# A minibinder on the surface of an MlaC/ttg2D protein

The binder covers a surface where helices, strands and loops meet on the MlaC/ttg2D family ABC transporter substrate-binding protein from Thiomicrospira. Arginines and acidic residues lie alongside nonpolar side chains, and the 77-residue minibinder lays two helices across them. All structures and outcomes here are predicted by a model, and none has been measured.

Target sequence: MKSLFKWVATPFVALALMLGSVSAAQVNQKDPQQMIIELSRVILPELQARAVELANKPAALQAFTEQYALPYIDTPRMARFIVGRSWRAASEQQQQAFVDEFTKSMLRSYSSSLLNLNIERIDVAASIPDGDGRVLIPTKILQGSGKSAEVVYRVFQERDSGNWMIYDVIVEGISVLVSFREAYSSDIERHGLDRVIANLQERNKDFK

Starting binder: EEEELIEEIKKLIRRLRRIIKFMEESLDDIIDAMDKGNEDDAEYYQEEFEVLPESFENTVKIFKKKMKELKKKKEKR

Backbone model:
């Protein structure tokens, strides 16, 4: 006699899958405004539900940002801009090492900013043209304190995939991408790229 | 407070100076890519250059706003 358990379990599993839930895999990368809207809808509830864990566990914070944010950010493009003039003289190993370490540092800073803002709501505006295959997505972040912050995402469309990718964030008119170039450019010129990579590796130990 | 506002304004001035330096560097990179016939690199540098003028303009706007705040604080004295 086959157990009734198989019959009961099968319909419940199928029903649970049909109810579905919003996840990072459901984010539409073909429409840049919808991408930011859907990311905000996925990220904000998870951030709020896990705020204490993420604030106290660096490994959990890293995994969170790698799951929800990293797939939508072109970190190699950012890293090339940030290194600037020194990029063309760098070996492929130096380039990759900087991309890897910069990505860890950037994700930590981004996630820490999200936690510290105590975000209540994110209002996403219509896209603004920013050149061929490029748009700005203005947002307003409303904090629990009643304060608001203006955050503009700079996104570009990959030619092969048609996917839109984030490569800059402008916070209250200040480009994060340019700010990273300010921070790294002086150190690279004075100490060389290898020293900057080593310093990032040391700072990133706690992120792991 | 007034001292913190002055330091913020000084940081904005230093940022403007650095953005000009980055514009010069980006132009040099465009020229180098063109001289070498590397059209992919030239296209990259020309496209990424656009971030710098916008950042300069936004920083000037913030600077003007902060200078108005400083003027208002001195008038309240």
């Amino acid at each position: 006699m086959k157990s009734l358990f198989k019959w009961v379990a099968t319909p419940f599993v199928a029903l649970a899958l049909m109810l579905g839930s919003v996840s990072a895999a459901q984010v539409n990368q073909k429409d840049p405004q919808q991408m930011i809207i859907e990311l905000s809808r996925v990220i904000l509830p998870e951030l709020q539900a896990r705020a204490v864990e993420l604030a106290n566990k660096p490994a959990a914070l890293q995994a969170f940002t790698e799951q929800y944010a990293l797939p939508y950010i072109d970190t190699p493009r950012m890293a090339r801009f940030i290194v600037g003039r020194s990029w063309r003289a760098a070996s492929e190993q130096q380039q990759q090492a900087f991309v890897d370490e910069f990505t860890k540092s950037m994700l930590r800073s981004y996630s820490s900013s999200l936690l510290n803002l105590n975000i209540e709501r994110i209002d996403v505006a219509a896209s603004i043209p920013d050149g061929d295959g490029r748009v700005l997505i203005p947002t307003k972040i409303l904090q629990g304190s009643g304060k608001s912050a203006e955050v503009v995402y700079r996104v570009f469309q990959e030619r092969d995939s048609g996917n839109w990718m984030i490569y800059d964030v402008i916070v209250e008119g200040i480009s994060v991408l340019v700010s990273f170039r300010e921070a790294y450019s002086s150190d690279i010129e004075r100490h060389g790229l290898d020293r900057v990579i080593a310093n990032l590796q040391e700072r990133n130990k706690d992120f792991k | 407070e007034e001292e913190e506002l002055i330091e913020e304004i000084k940081k904005l001035i230093r940022r403007l100076r650095r953005i000009i330096k980055f514009m010069e560097e980006s132009l040099d990179d465009i020229i180098d890519a063109m001289d070498k016939g590397n059209e992919d690199d030239a296209e990259y540098y020309q496209e990424e250059f656009e971030v710098l003028p916008e950042s300069f303009e936004n920083t000037v706007k913030i600077f003007k706003k902060k200078m108005k705040e400083l003027k208002k604080k001195k008038e309240k004295r």

Each mutant is made from the best design so far and compared with it. Edits carry forward only where stated.

## The middle of the interface and its charged rim

V51L enlarges a valine on binder helix 2 that rests against target R154. Predicted binding is unchanged. Leucine keeps that contact and reaches target F81, but binder Y44 loses its hydrogen bond to the backbone of target R77, so the effects may cancel.

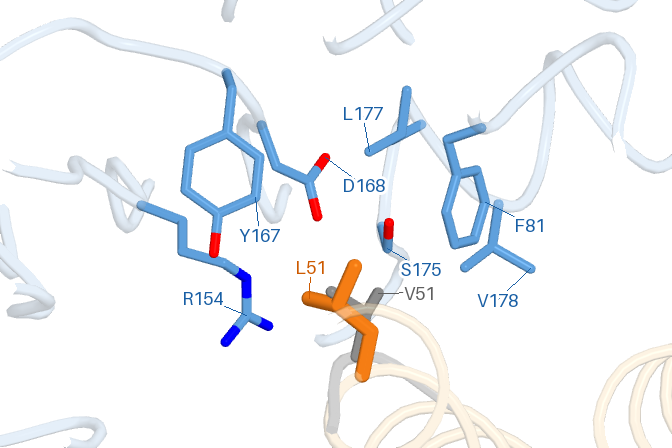
V51L near target F81 and R154, with the old side chain gray, the new one orange and target residues blue. Dashes in these pictures mark polar contacts in a single prediction; the text goes by what most predictions agree on, which may be fewer bonds.

The next mutant pairs K21R with Y45E. Binder K21 forms a salt bridge with target E189, while binder Y45 grazes target R80 and R88. The model finds it about as likely to bind. The new arginine hardly reaches E189, and the glutamate pairs with R88, which suggests one salt bridge traded for another.

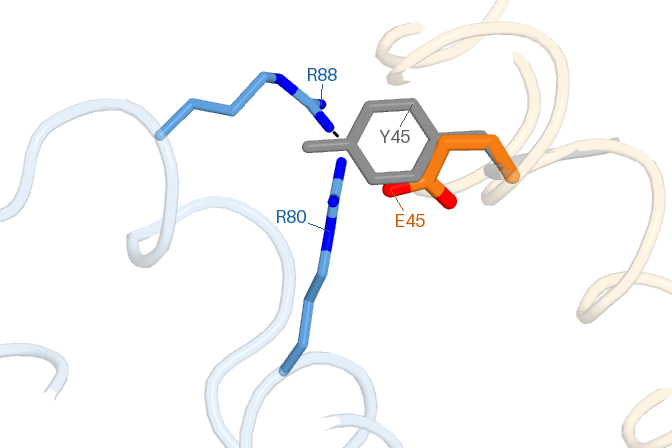
Y45E beside target R80 and R88.

S55V replaces a helix 2 serine that only brushes target S175 and V178. There is no predicted gain or loss. Valine settles against both, but contacts lost elsewhere, including that of binder L52 with target F81, may offset the closer fit.

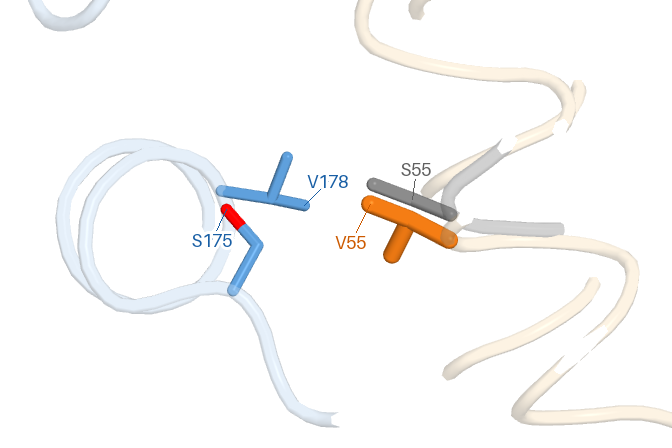
S55V beside target S175 and V178.

## Helix 2 and the arginines facing it

E47K reverses the charge of a glutamate that forms a salt bridge with target R134, on a strand. Predicted binding is unchanged. Lysine still lies against R134 without the bridge, so this charge pair appears dispensable.

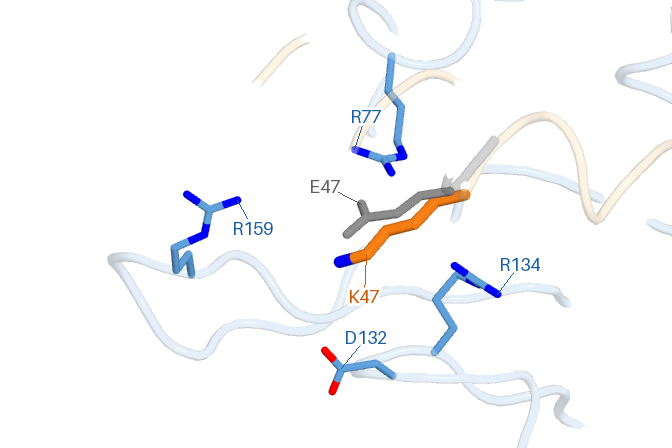
E47K among target R77, D132, R134 and R159.

E48R and L52K come together. Binder E48 pairs with target R77 and R134, and binder L52 leans on target F81. The result is a large predicted loss, and the model cannot place the binder reliably. Positive charge facing arginines and a charge against an aromatic ring are both plausible causes, but this mutant cannot separate them.

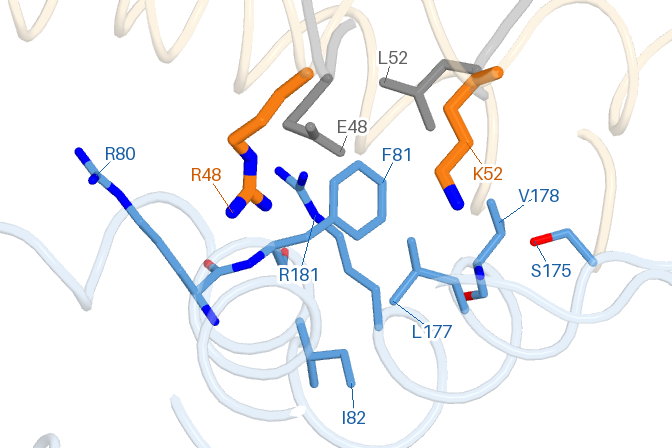
E48R and L52K laid onto the earlier design's pose, near target R80, F81 and V178.

E47D shortens the glutamate paired with target R134, while V51L again enlarges the valine against target R154. Predicted binding stays level. Aspartate bridges to target R77 as well as R134, and leucine adds target F81. The contacts do not explain why these additions bring no benefit.

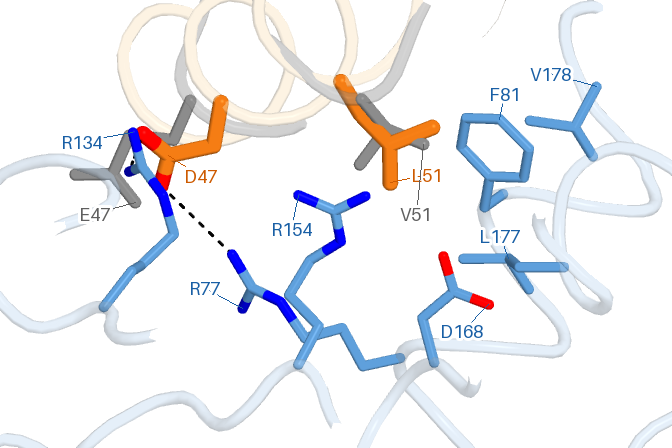
V51L and E47D with target R77, F81, R134 and R154.

## The helix bearing target V178 and the nearby strands

R15S shortens a helix 1 arginine that lies against target I174, forms a salt bridge with target E182, and hydrogen-bonds to target S179 and the backbone of target S175. Predicted binding is unchanged. Serine makes just a hydrogen bond to E182. Perhaps the arginine's polar network only repays the cost of taking those groups out of water.

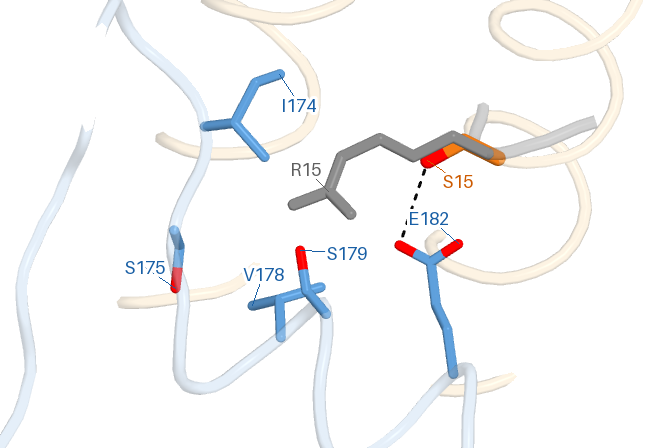
R15S near target I174, S175, S179 and E182.

F22A removes a helix 1 ring nestled among target V178, R181, E182 and S185. This mutant is less likely to bind, by the model. Alanine retains only a faint contact with R181, probably leaving empty the space that the ring fills.

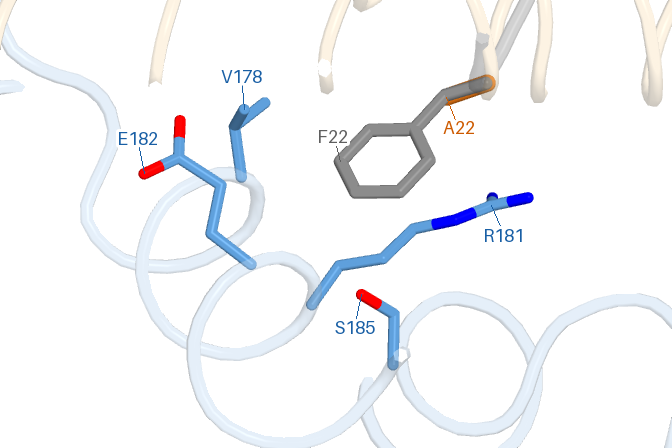
F22A facing target V178, R181, E182 and S185.

E47K returns with E54Q, replacing glutamates that pair with target R134 and R154 respectively. Binder E54 also sits near the like charge of target D130. Predicted binding holds steady. Lysine hydrogen-bonds to R134 through its own backbone despite their matching charges, and glutamine hydrogen-bonds to R154. Neither salt bridge seems essential.

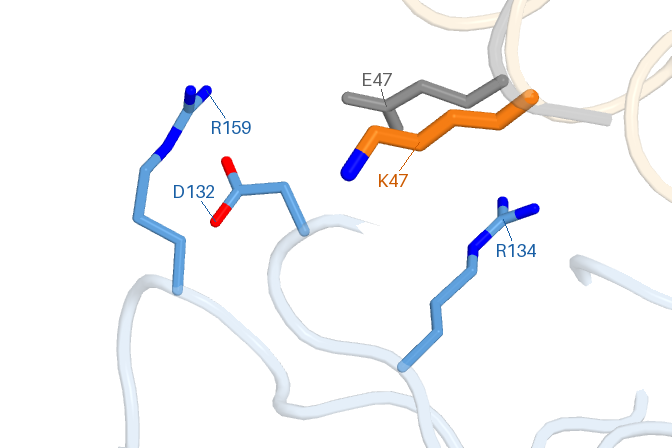
E47K beside target D132, R134 and R159.

R15F puts an aromatic ring in place of the arginine contacting target I174, S175, S179 and E182. Predicted binding is improved, and this becomes the best design so far. Phenylalanine lies across target I174, V178, S179 and E182, while binder R18 gains a hydrogen bond to target S185 and a salt bridge to target E189. Since serine here is neutral, the gain probably comes from covering nonpolar surface rather than removing charge.

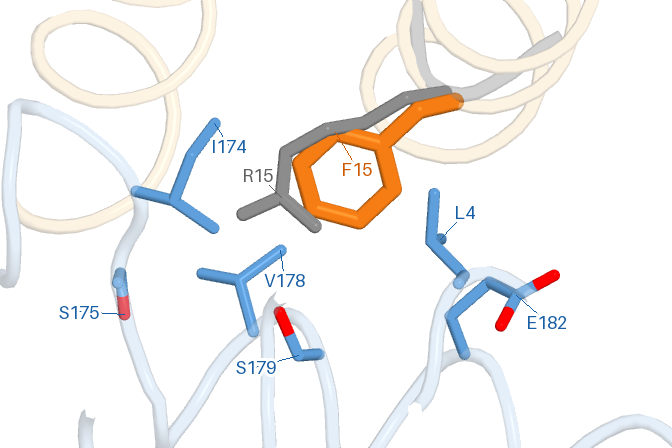
R15F with target I174, V178, S179 and E182.

## The target's amino terminus and helical face

With R15F now in place, K11D reverses the charge of a helix 1 lysine that skims target S3. There is no predicted change. Aspartate finds no lasting partner on the target, as might be expected at the fringe of an interface.

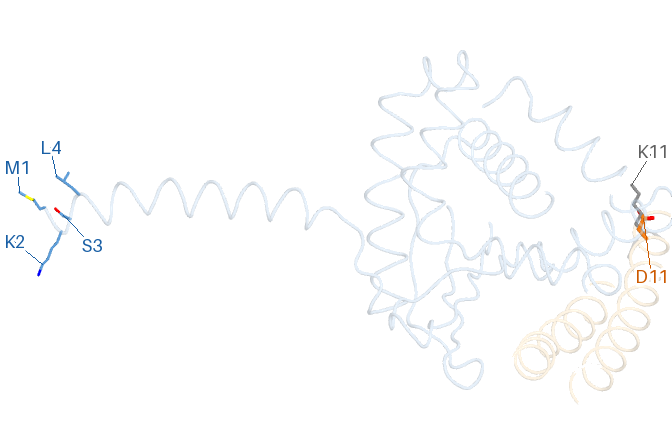
K11D near target M1, K2, S3 and L4.

E25Q is combined with L52Y. Binder E25 rests on target R85 and pairs with target R181, while binder L52 now touches target F81 and V178. Predicted binding is reduced. Both new side chains keep those neighbours and hydrogen-bond to R181, but the salt bridge at position 25 disappears. Binder R18 also loses its links to target S185 and E189, and binder F22 leaves V178. Either the missing charge or the bulkier tyrosine could be responsible.

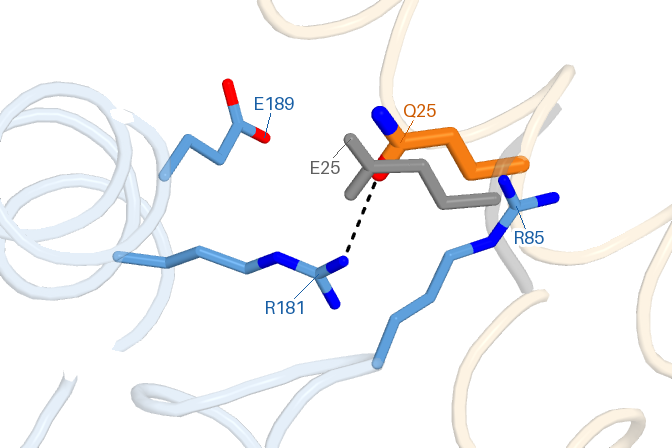
E25Q among target R85, R181 and E189.

## The loop at target I174 and its surroundings

E54D and I62V each trim a helix 2 side chain. Binder E54 pairs with target R154, and binder I62 sits against the target loop at G173 and I174. The pair gives a predicted gain and joins R15F in the best design so far. Both shorter residues keep their partners, and binder T59 now meets I174. The helix may sit more snugly against the loop, though neither edit can be credited alone.

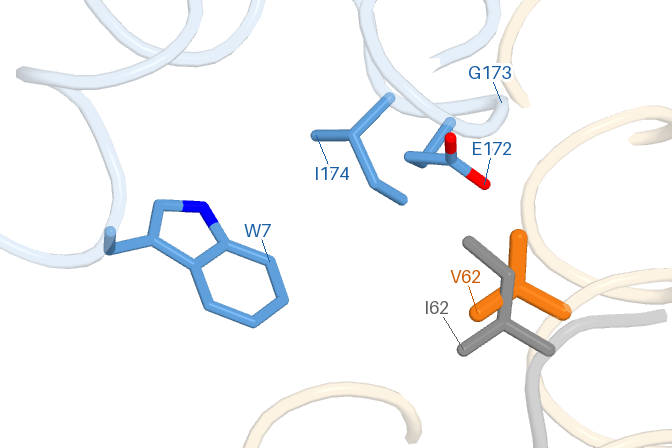
I62V near target E172, G173 and I174.

F22G strips away the side chain lying against target V178, R181 and E182. Predicted binding is greatly reduced. Glycine scarcely contacts R181, and salt bridges vanish between binder R18 and target E189 and between binder E48 and target R77. As with alanine, lost packing is the likely cause, and glycine may also loosen the helix.

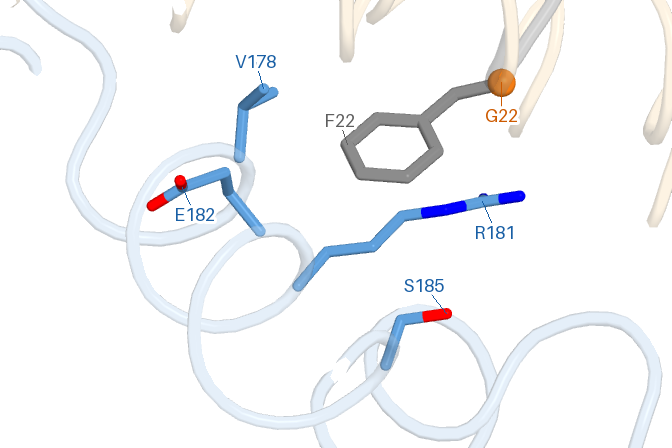
F22G facing target V178, R181, E182 and S185.

K11D reappears alongside E43K. Binder K11 now has no stable target contact, while binder E43 forms a salt bridge with target R159. The mutant is about as likely to bind, by the model. Aspartate hydrogen-bonds to target S3, and binder K66 reaches target W7, while the new lysine faces the like charge of R159. These changes may balance, or each may matter little.

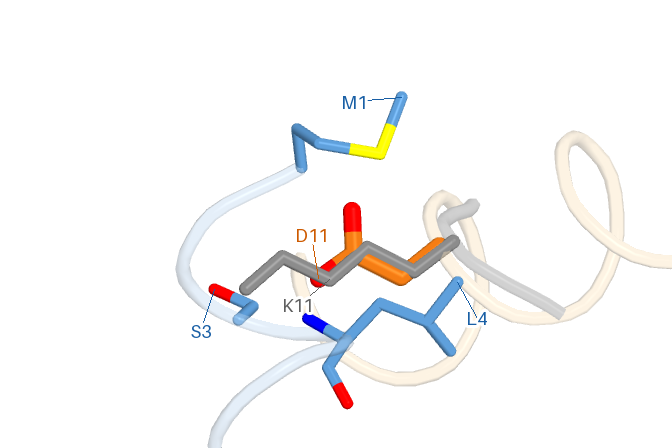
K11D beside target M1, S3 and L4.

E8D shortens a glutamate with no persistent target partner, and S55A removes the hydroxyl from a serine lightly touching target S175 and V178. Predicted binding is unchanged. Aspartate remains unengaged and alanine makes the same glancing contacts, suggesting that neither original side chain contributes much.

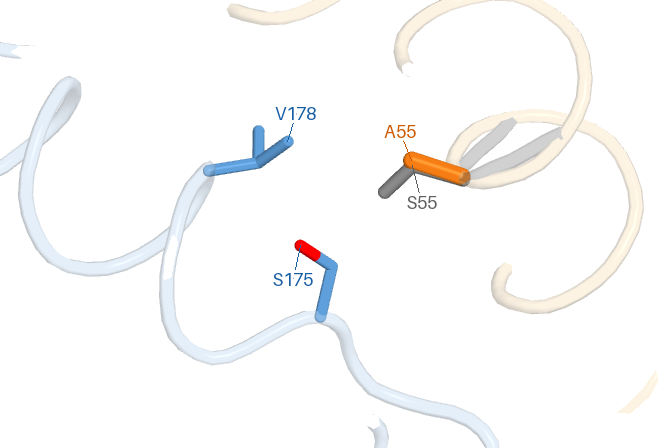
S55A beside target S175 and V178.

## The whole interface

The best design overall carries R15F, E54D and I62V. Its predicted binding is improved over the start, and the model is confident of its interface.

Final binder: EEEELIEEIKKLIRFLRRIIKFMEESLDDIIDAMDKGNEDDAEYYQEEFEVLPDSFENTVKVFKKKMKELKKKKEKR

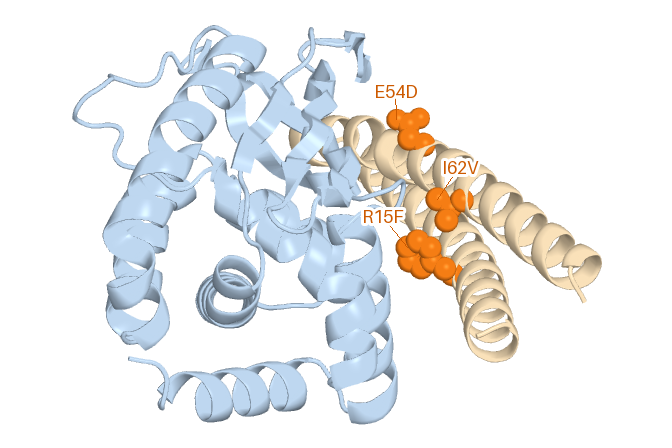
The final complex, with the target pale blue, the binder pale orange and side chains that differ from the start as orange spheres.

The predictions favor large nonpolar side chains over target I174, V178 and the adjoining helix. Phenylalanine suits binder positions 15 and 22, and shrinking position 22 to alanine or glycine brings a predicted loss. On helix 2, the shorter D54 and V62 are favored as a pair, facing target R154 and the loop respectively.

The predictions also favor keeping acidic binder E48 opposite target R77 and R134, acidic E25 opposite target R181, and leucine at binder position 52 against target F81 and V178. That evidence comes from paired edits, so the combinations to avoid are E48R with L52K and E25Q with L52Y. Binder positions 11, 43 and 47 tolerate charge reversal in the mutants tried, and an extra salt bridge or contact does not by itself promise a predicted gain.